Client: My target is the quinol monooxygenase YgiN from Actinomycetes: MRPVTVVLLLRARPGSEDRLRTALEGMIEPSLDEPGCLAYQPYVDPNRPDRMAVYEEWRDEEALREHWRTPYFRHVAAVLPGILAEPMVLRRLVPADEGG

My starting minibinder has 90 residues: EEKPYKLVLFKDGKEIDKVDITKSEYEKIRDLAGEDDEKSKKKLFKVLKKLLLKIAKEVGLTEKEIDNIIKHFLDKDPSPDGYIILFRQQ

The predicted pose of the binder on its target:
């Protein structure tokens, strides 16, 4: 099985910076409790407080799919459009040399 | 016109299809989603339905199933059928 890295880049609407931070930070504990979660960490840019990034690592693609099936993830996914100024950037990454 | 953004439909954590949308379309969705009143929800329902109907045949969804997906999205609760609407760039 091959680990999956996910990087999200997010920008809040003016006035929704705290809502974005709260939504993403609220996912830390339940995500880390998932057996397939290796890392889940939101970041705030201190010079651009409307901008956040999330760094995630999952044991494999099935672990990531299990995460996306959870009720708490589905809830956050549904509230984000009202919070974000623009759609998020989502990047899925795998190690470059694992097929050797 | 340019369509830089995507409405993405997931089932059980797997992307099953997407609709390319314009910046203007996303901004309308964003603004309606942020107002959280019944009038805005009705308008958002219509906007989302128009977009999802573009892929309905391709993914094998009936109009009733699409209505259910949108209802759960607007109510901010989990779809019992495992569907999620996400928006992303690229």
């Amino acid at each position: 099985m091959r680990p999956v890295t996910v990087v999200l880049l997010l920008r809040a609407r003016p006035g929704s910076e705290d809502r974005l931070r709260t939504a993403l930070e609220g996912m830390i504990e339940p995500s880390l409790d998932e057996p397939g979660c290796l890392a889940y960490q939101p970041y705030v840019d201190p010079n651009r407080p409307d901008r956040m990034a999330v760094y995630e690592e999952w044991r494999d693609e099935e672990a990531l799919r299990e995460h996306w099936r959870t009720p708490y993830f589905r809830h956050v996914a549904a509230v984000l459009p009202g919070i974000l100024a623009e759609p998020m950037v989502l990047r899925r990454l795998v190690p470059a040399d694992e097929g050797g | 016109e340019e369509k830089p953004y995507k409405l993405v439909l997931f089932k059980d954590g797997k992307e099953i299809d997407k609709v390319d949308i314009t910046k203007s379309e996303y901004e309308k969705i964003r603004d309606l989603a942020g107002e959280d009143d019944e009038k805005s929800k009705k308008k958002l329902f219509k906007v989302l339905k128009k977009l999802l109907l573009k892929i309905a045949k391709e993914v094998g969804l009936t109009e009733k199933e699409i209505d259910n997906i949108i209802k759960h999205f607007l109510d901010k609760d989990p779809s019992p059928d495992g569907y999620i609407i996400l928006f992303r760039q690229q």

Where do they meet?

Consultant: Mainly along the target's helical stretch from Arg65 to Gly82 and the following loop and strand through Arg91, with Arg13 alongside. Every structure and binding effect here is computed, not measured.

Client: Does predicted binding rise after changing the binder's serine 79 to asparagine?

Consultant: No, it falls. Both loop residues hydrogen-bond through their backbone to target Arg74, so the contacts don't explain the loss.

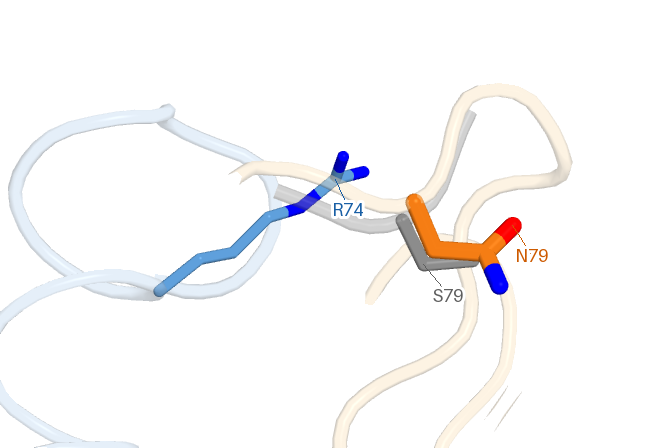
Serine 79 (gray) to asparagine (orange), with target Arg74 (blue). Dashes in these pictures mark polar contacts in a single prediction; the text goes by what most predictions agree on, which may be fewer bonds.

Client: With tyrosine 5 to leucine, is modelled binding stronger or weaker?

Consultant: Much weaker. Tyr5, on the binder's first strand, rests against target Pro87. Aromatic rings suit proline, so the ring may matter, but this candidate cannot be placed reliably.

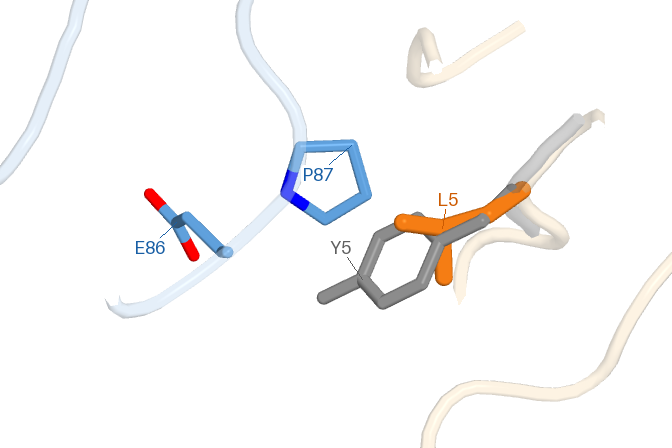
Tyrosine 5 to leucine, overlaid on the earlier pose, with target Glu86 and Pro87.

Client: Is the binder improved by isoleucine 84 to valine?

Consultant: It appears not; predicted binding hardly changes. The third-strand isoleucine touches target Trp68, Phe73 and Arg74. With the shorter valine, the binder sits differently and this position has no consistent contact. The starting design remains the current lead.

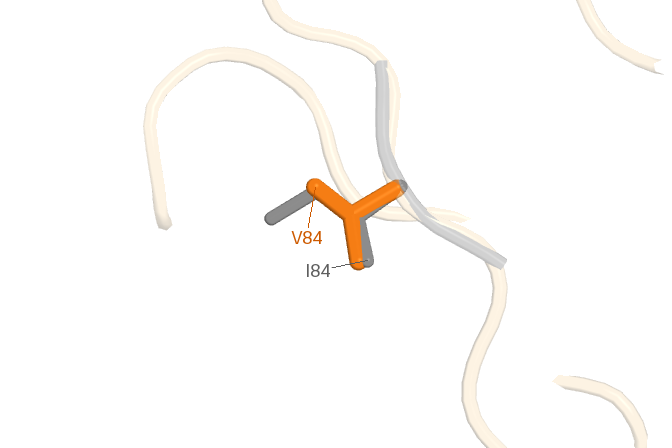
Isoleucine 84 to valine, with the old binder overlaid on the new pose.

Client: Does arginine 88 to leucine weaken or strengthen the predicted association?

Consultant: It strengthens it greatly, and this candidate becomes the current lead. The third-strand arginine only grazes target Pro87, Met88 and Leu90, whereas leucine settles against Met88 and Leu90. That greasy patch probably prefers hydrocarbon to a charge.

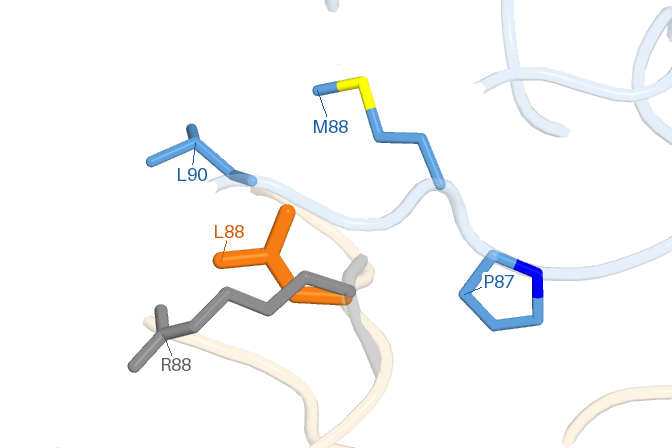
Arginine 88 to leucine, with target Pro87, Met88 and Leu90.

Client: Building on that, is glycine 13 to phenylalanine predicted to give stronger binding?

Consultant: No, far weaker. The loop glycine skims target Arg65 and Trp68. The ring lies against both, plus Glu61 and Leu64, while binder Ile84 and Gln89 also gain contacts. Those additions don't explain the drop.

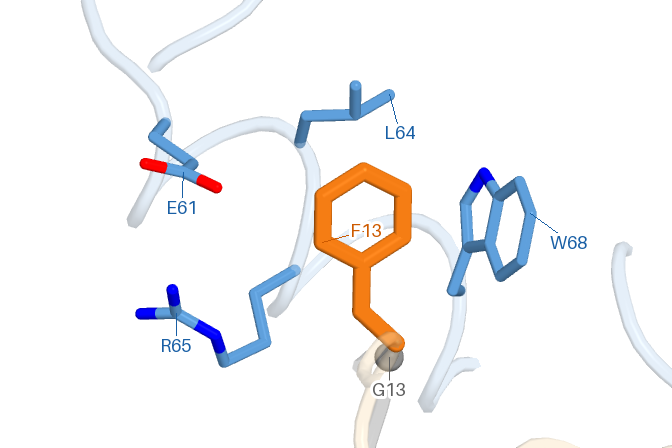
Glycine 13 to phenylalanine, with target Glu61, Leu64, Arg65 and Trp68.

Client: Does isoleucine 84 to glutamate reduce the expected affinity?

Consultant: No, it stays about level. Glutamate gives up contact with target Phe73 but forms a salt bridge with Arg74. Elsewhere, binder Tyr5 and Gln89 gain hydrogen bonds to target Glu86, and binder Leu86 leaves target Trp68. Gains and losses may cancel.

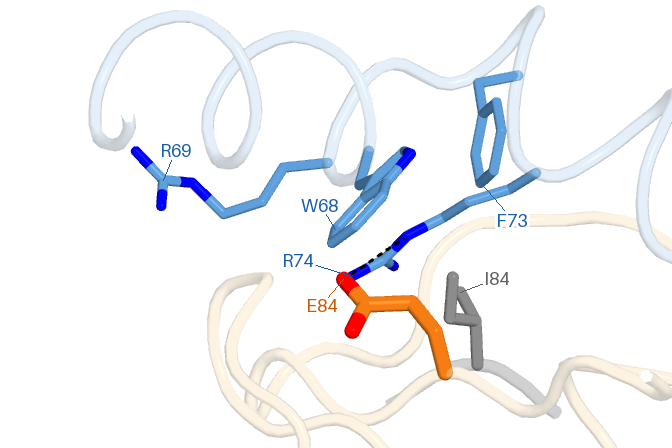
Isoleucine 84 to glutamate, with target Trp68, Arg69, Phe73 and Arg74.

Client: Does computed binding rise after serine 79 to tyrosine?

Consultant: No, it stays flat. The backbone hydrogen bond to target Arg74 persists, and the ring finds no new partner.

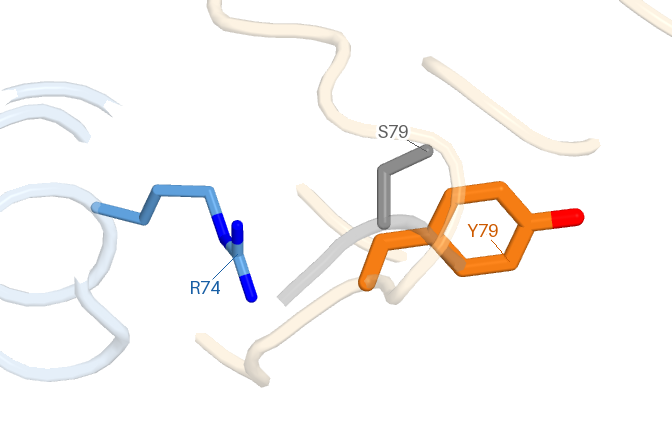
Serine 79 to tyrosine, with target Arg74.

Client: Which word fits predicted binding with phenylalanine 73 to leucine, stronger or weaker?

Consultant: Neither; about equal. Either side chain on the binder's third helix covers target Ala78, so a ring seems unnecessary. Binder Leu86 also picks up target Met88.

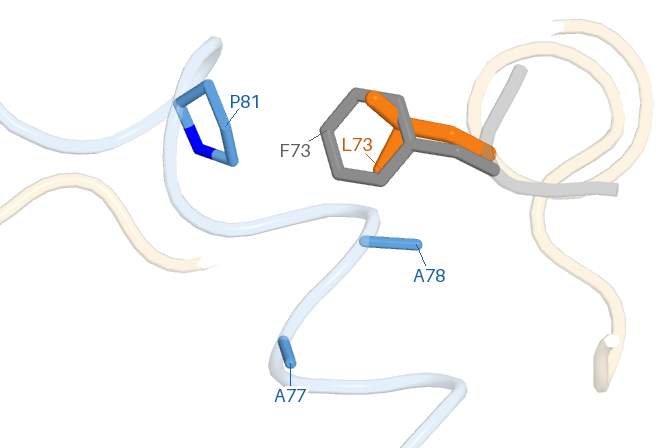
Phenylalanine 73 to leucine, with target Ala77, Ala78 and Pro81.

Client: Does tyrosine 26 to tryptophan improve the binder?

Consultant: The prediction suggests so, and the current lead takes it on. On the first helix, tyrosine touches target Glu86 and Pro87. Tryptophan keeps these, spreads onto Pro81, Leu84 and Ala85, and hydrogen-bonds to Ala85's backbone. A broader ring carrying an NH donor probably fits this target loop better.

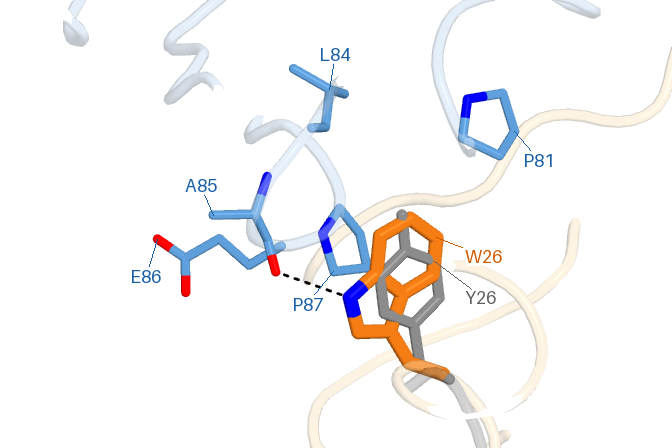
Tyrosine 26 to tryptophan, with target Pro81 and Leu84 through Pro87.

Client: Does lysine 14 to leucine weaken or strengthen the modelled association?

Consultant: It does neither. The second-strand lysine brushes target Arg65. Leucine makes fuller contact and removes a like charge, without evident benefit.

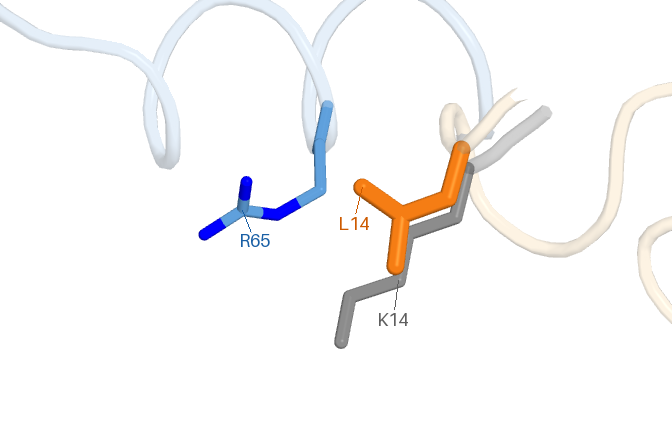
Lysine 14 to leucine, with target Arg65.

Client: Is the tryptophan 26 to isoleucine candidate predicted to bind more strongly?

Consultant: No, more weakly. Isoleucine reaches only target Pro87, and binder Gln89 stops resting on that proline. New contacts from binder Tyr5 and Lys76 apparently cannot replace the ring's coverage and hydrogen bond. Tryptophan stays.

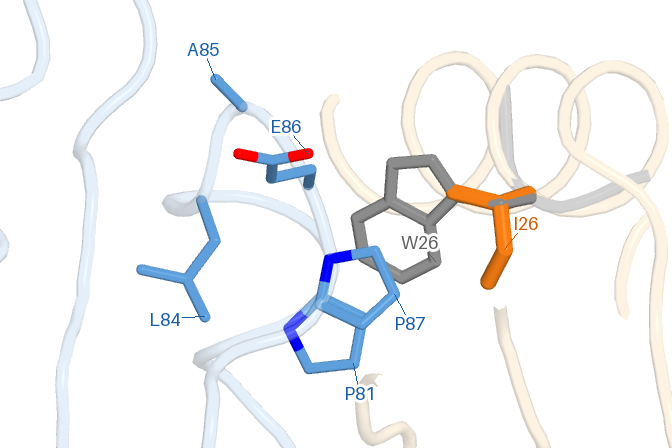
Tryptophan 26 to isoleucine, with target Pro81 and Leu84 through Pro87.

Client: Does glycine 13 to glutamine lower the predicted affinity?

Consultant: No, it leaves it much as it is. Where glycine hardly reaches, glutamine meets target Leu64, Arg65 and Trp68 and hydrogen-bonds to Arg92. Binder Asp12 gains a salt bridge to target Arg69, while binder Arg30 loses its backbone hydrogen bond to target Arg13. The position evidently doesn't require glycine.

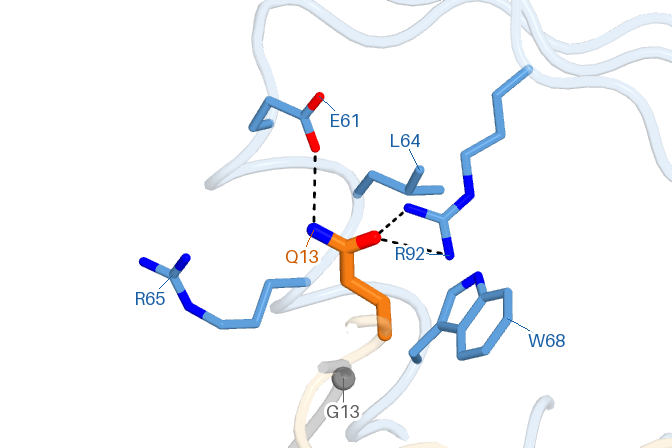
Glycine 13 to glutamine, with target Glu61, Leu64, Arg65, Trp68 and Arg92.

Client: Does expected binding go up after phenylalanine 73 to valine?

Consultant: No, it holds steady. In the current lead, the ring lies against target Ala78 and Pro81, while valine scarcely reaches Ala78. That packing seems to contribute little.

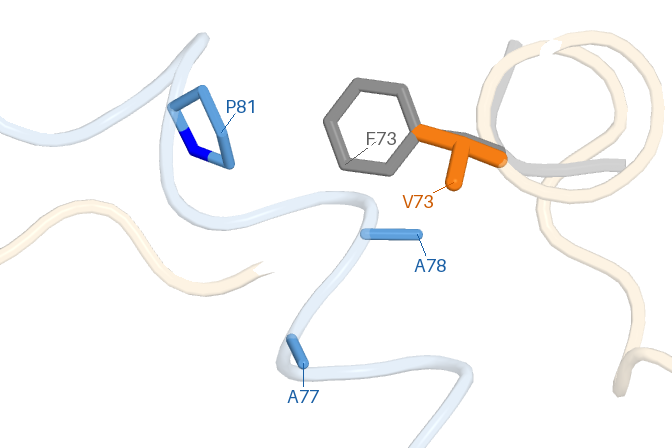
Phenylalanine 73 to valine, with target Ala77, Ala78 and Pro81.

Client: Is computed binding stronger or weaker with leucine 88 to phenylalanine?

Consultant: About equal. Both cover target Met88 and Leu90, suggesting that nonpolar character matters more than shape. Binder Tyr5 also gains a hydrogen bond to target Glu86.

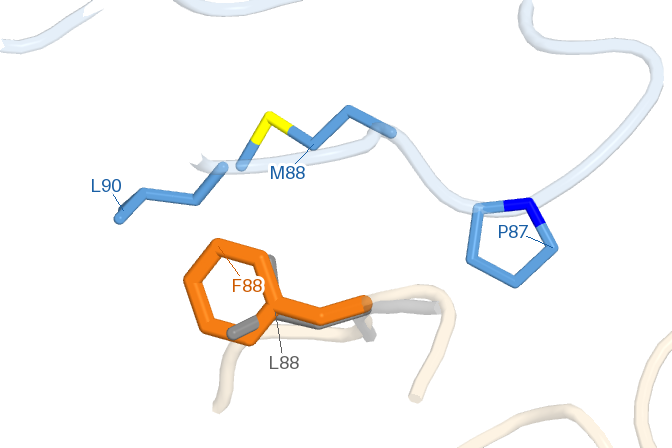
Leucine 88 to phenylalanine, with target Pro87, Met88 and Leu90.

Client: Is the binder improved by alanine 33 to histidine?

Consultant: Apparently not; the prediction is similar. The first-helix alanine touches target Pro81. Histidine adds Val79 and Gly82 and hydrogen-bonds to the backbones of Ala78 and Gly82. Binder Arg30 loses its backbone bond to target Arg13, possibly offsetting this.

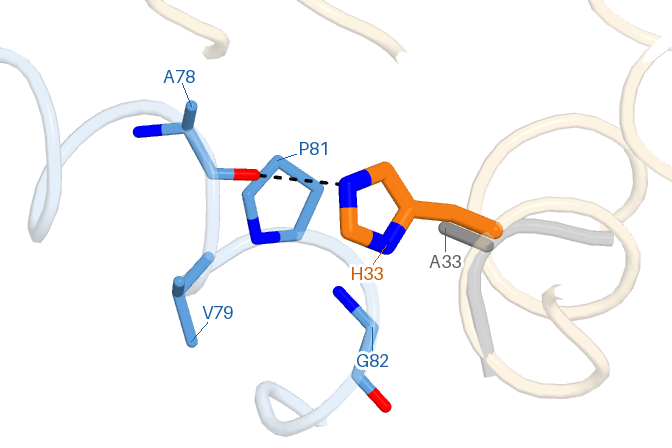
Alanine 33 to histidine, with target Ala78, Val79, Pro81 and Gly82.

Client: Does glutamine 90 to asparagine loosen or tighten the predicted association?

Consultant: Neither. The binder's terminal glutamine hydrogen-bonds through its backbone to target Arg91, which asparagine merely grazes. A bond at a chain end may be worth little.

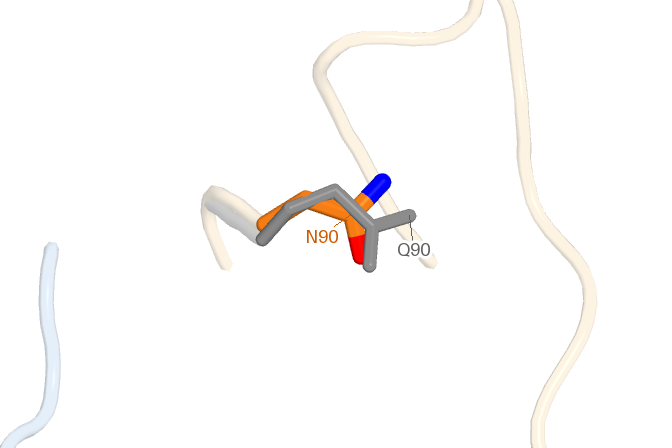
Glutamine 90 to asparagine.

Client: Is the alanine 33 to lysine candidate expected to bind more strongly?

Consultant: No, it appears comparable. Lysine keeps target Pro81, adds Gly82 and hydrogen-bonds to Ala78's backbone. Binder Asp12 trades packing for a salt bridge with target Arg69, and binder Arg30 again loses its backbone bond. As with histidine, extra reach brings no net gain.

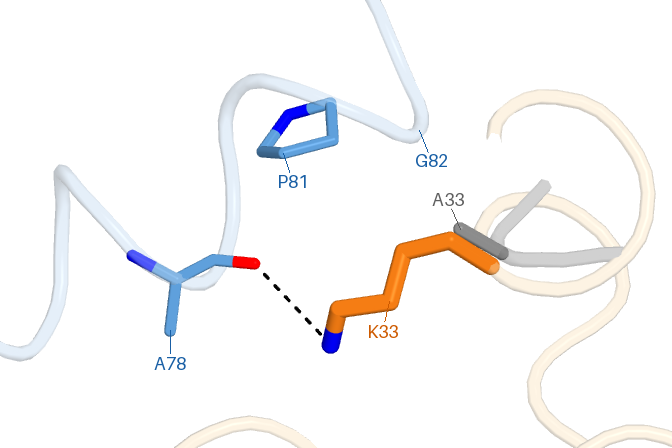
Alanine 33 to lysine, with target Ala78, Pro81 and Gly82.

Client: Does isoleucine 84 to methionine reduce the modelled affinity?

Consultant: No, it raises it, and the replacement joins the current lead. Methionine keeps target Phe73 and Arg74 and exchanges Trp68 for Ala77, while binder Leu86 gains target Met88. A flexible, unbranched, nonpolar chain may fit this helical surface better than isoleucine, valine or glutamate.

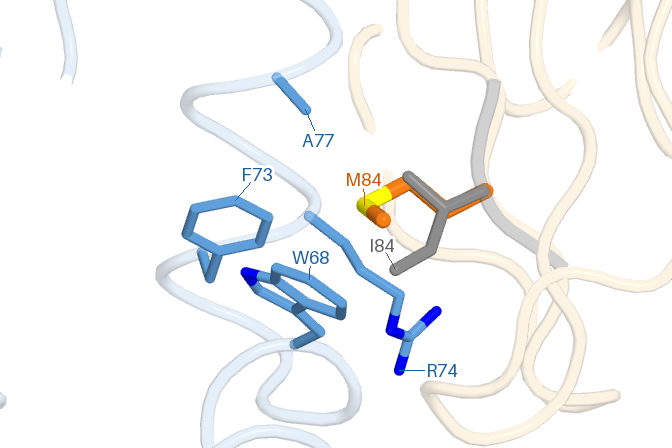
Isoleucine 84 to methionine, with target Trp68, Phe73, Arg74 and Ala77.

Client: Does predicted binding rise after leucine 88 to methionine?

Consultant: No, it stays flat, so leucine remains. Methionine holds target Leu90 but leaves target Met88, and binder Pro78 and Phe87 lose target His75 and Pro87, respectively. Staying nonpolar may be enough.

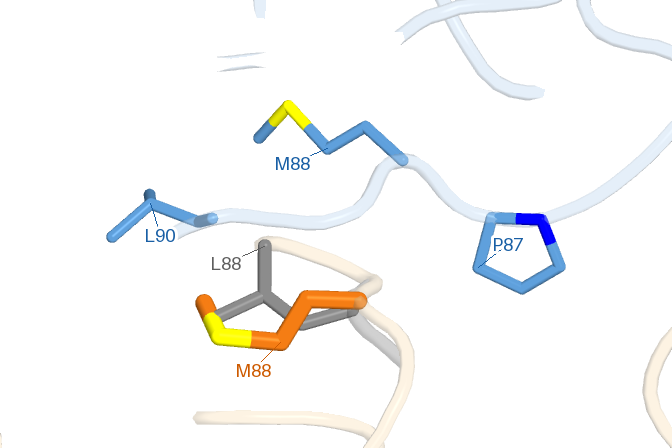
Leucine 88 to methionine, with target Pro87, Met88 and Leu90.

Client: Which candidate ranks best overall?

Consultant: The one combining arginine 88 to leucine, tyrosine 26 to tryptophan and isoleucine 84 to methionine. Its interface is confidently modelled, and its predicted binding is far better than the start's: EEKPYKLVLFKDGKEIDKVDITKSEWEKIRDLAGEDDEKSKKKLFKVLKKLLLKIAKEVGLTEKEIDNIIKHFLDKDPSPDGYMILFLQQ

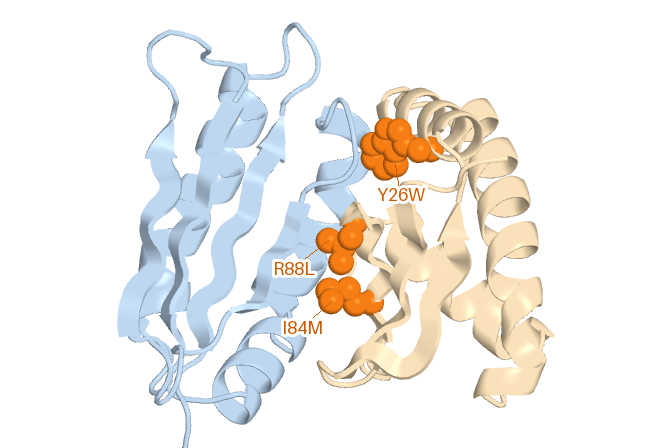
The final complex, with the target pale blue, the binder pale orange and side chains differing from the start as orange spheres.

Client: What does this target want from a binder?

Consultant: The predictions favor a nonpolar side chain at binder position 88, facing target Met88 and Leu90, where leucine, phenylalanine and methionine serve similarly. They favor tryptophan at 26 across the target's Pro81 to Pro87 stretch, and methionine at 84 against target Phe73, Arg74 and Ala77. They also favor keeping binder Tyr5 on target Pro87. Nearby, binder Gln89 pairs backbones with target Met88, though no replacement tests its importance.

They disfavor arginine at binder position 88, leucine at 5, phenylalanine at 13, isoleucine at 26 and asparagine at 79. Positions 14, 33, 73 and 90 tolerate the replacements considered, and added hydrogen bonds or salt bridges alone do not reliably improve predicted binding.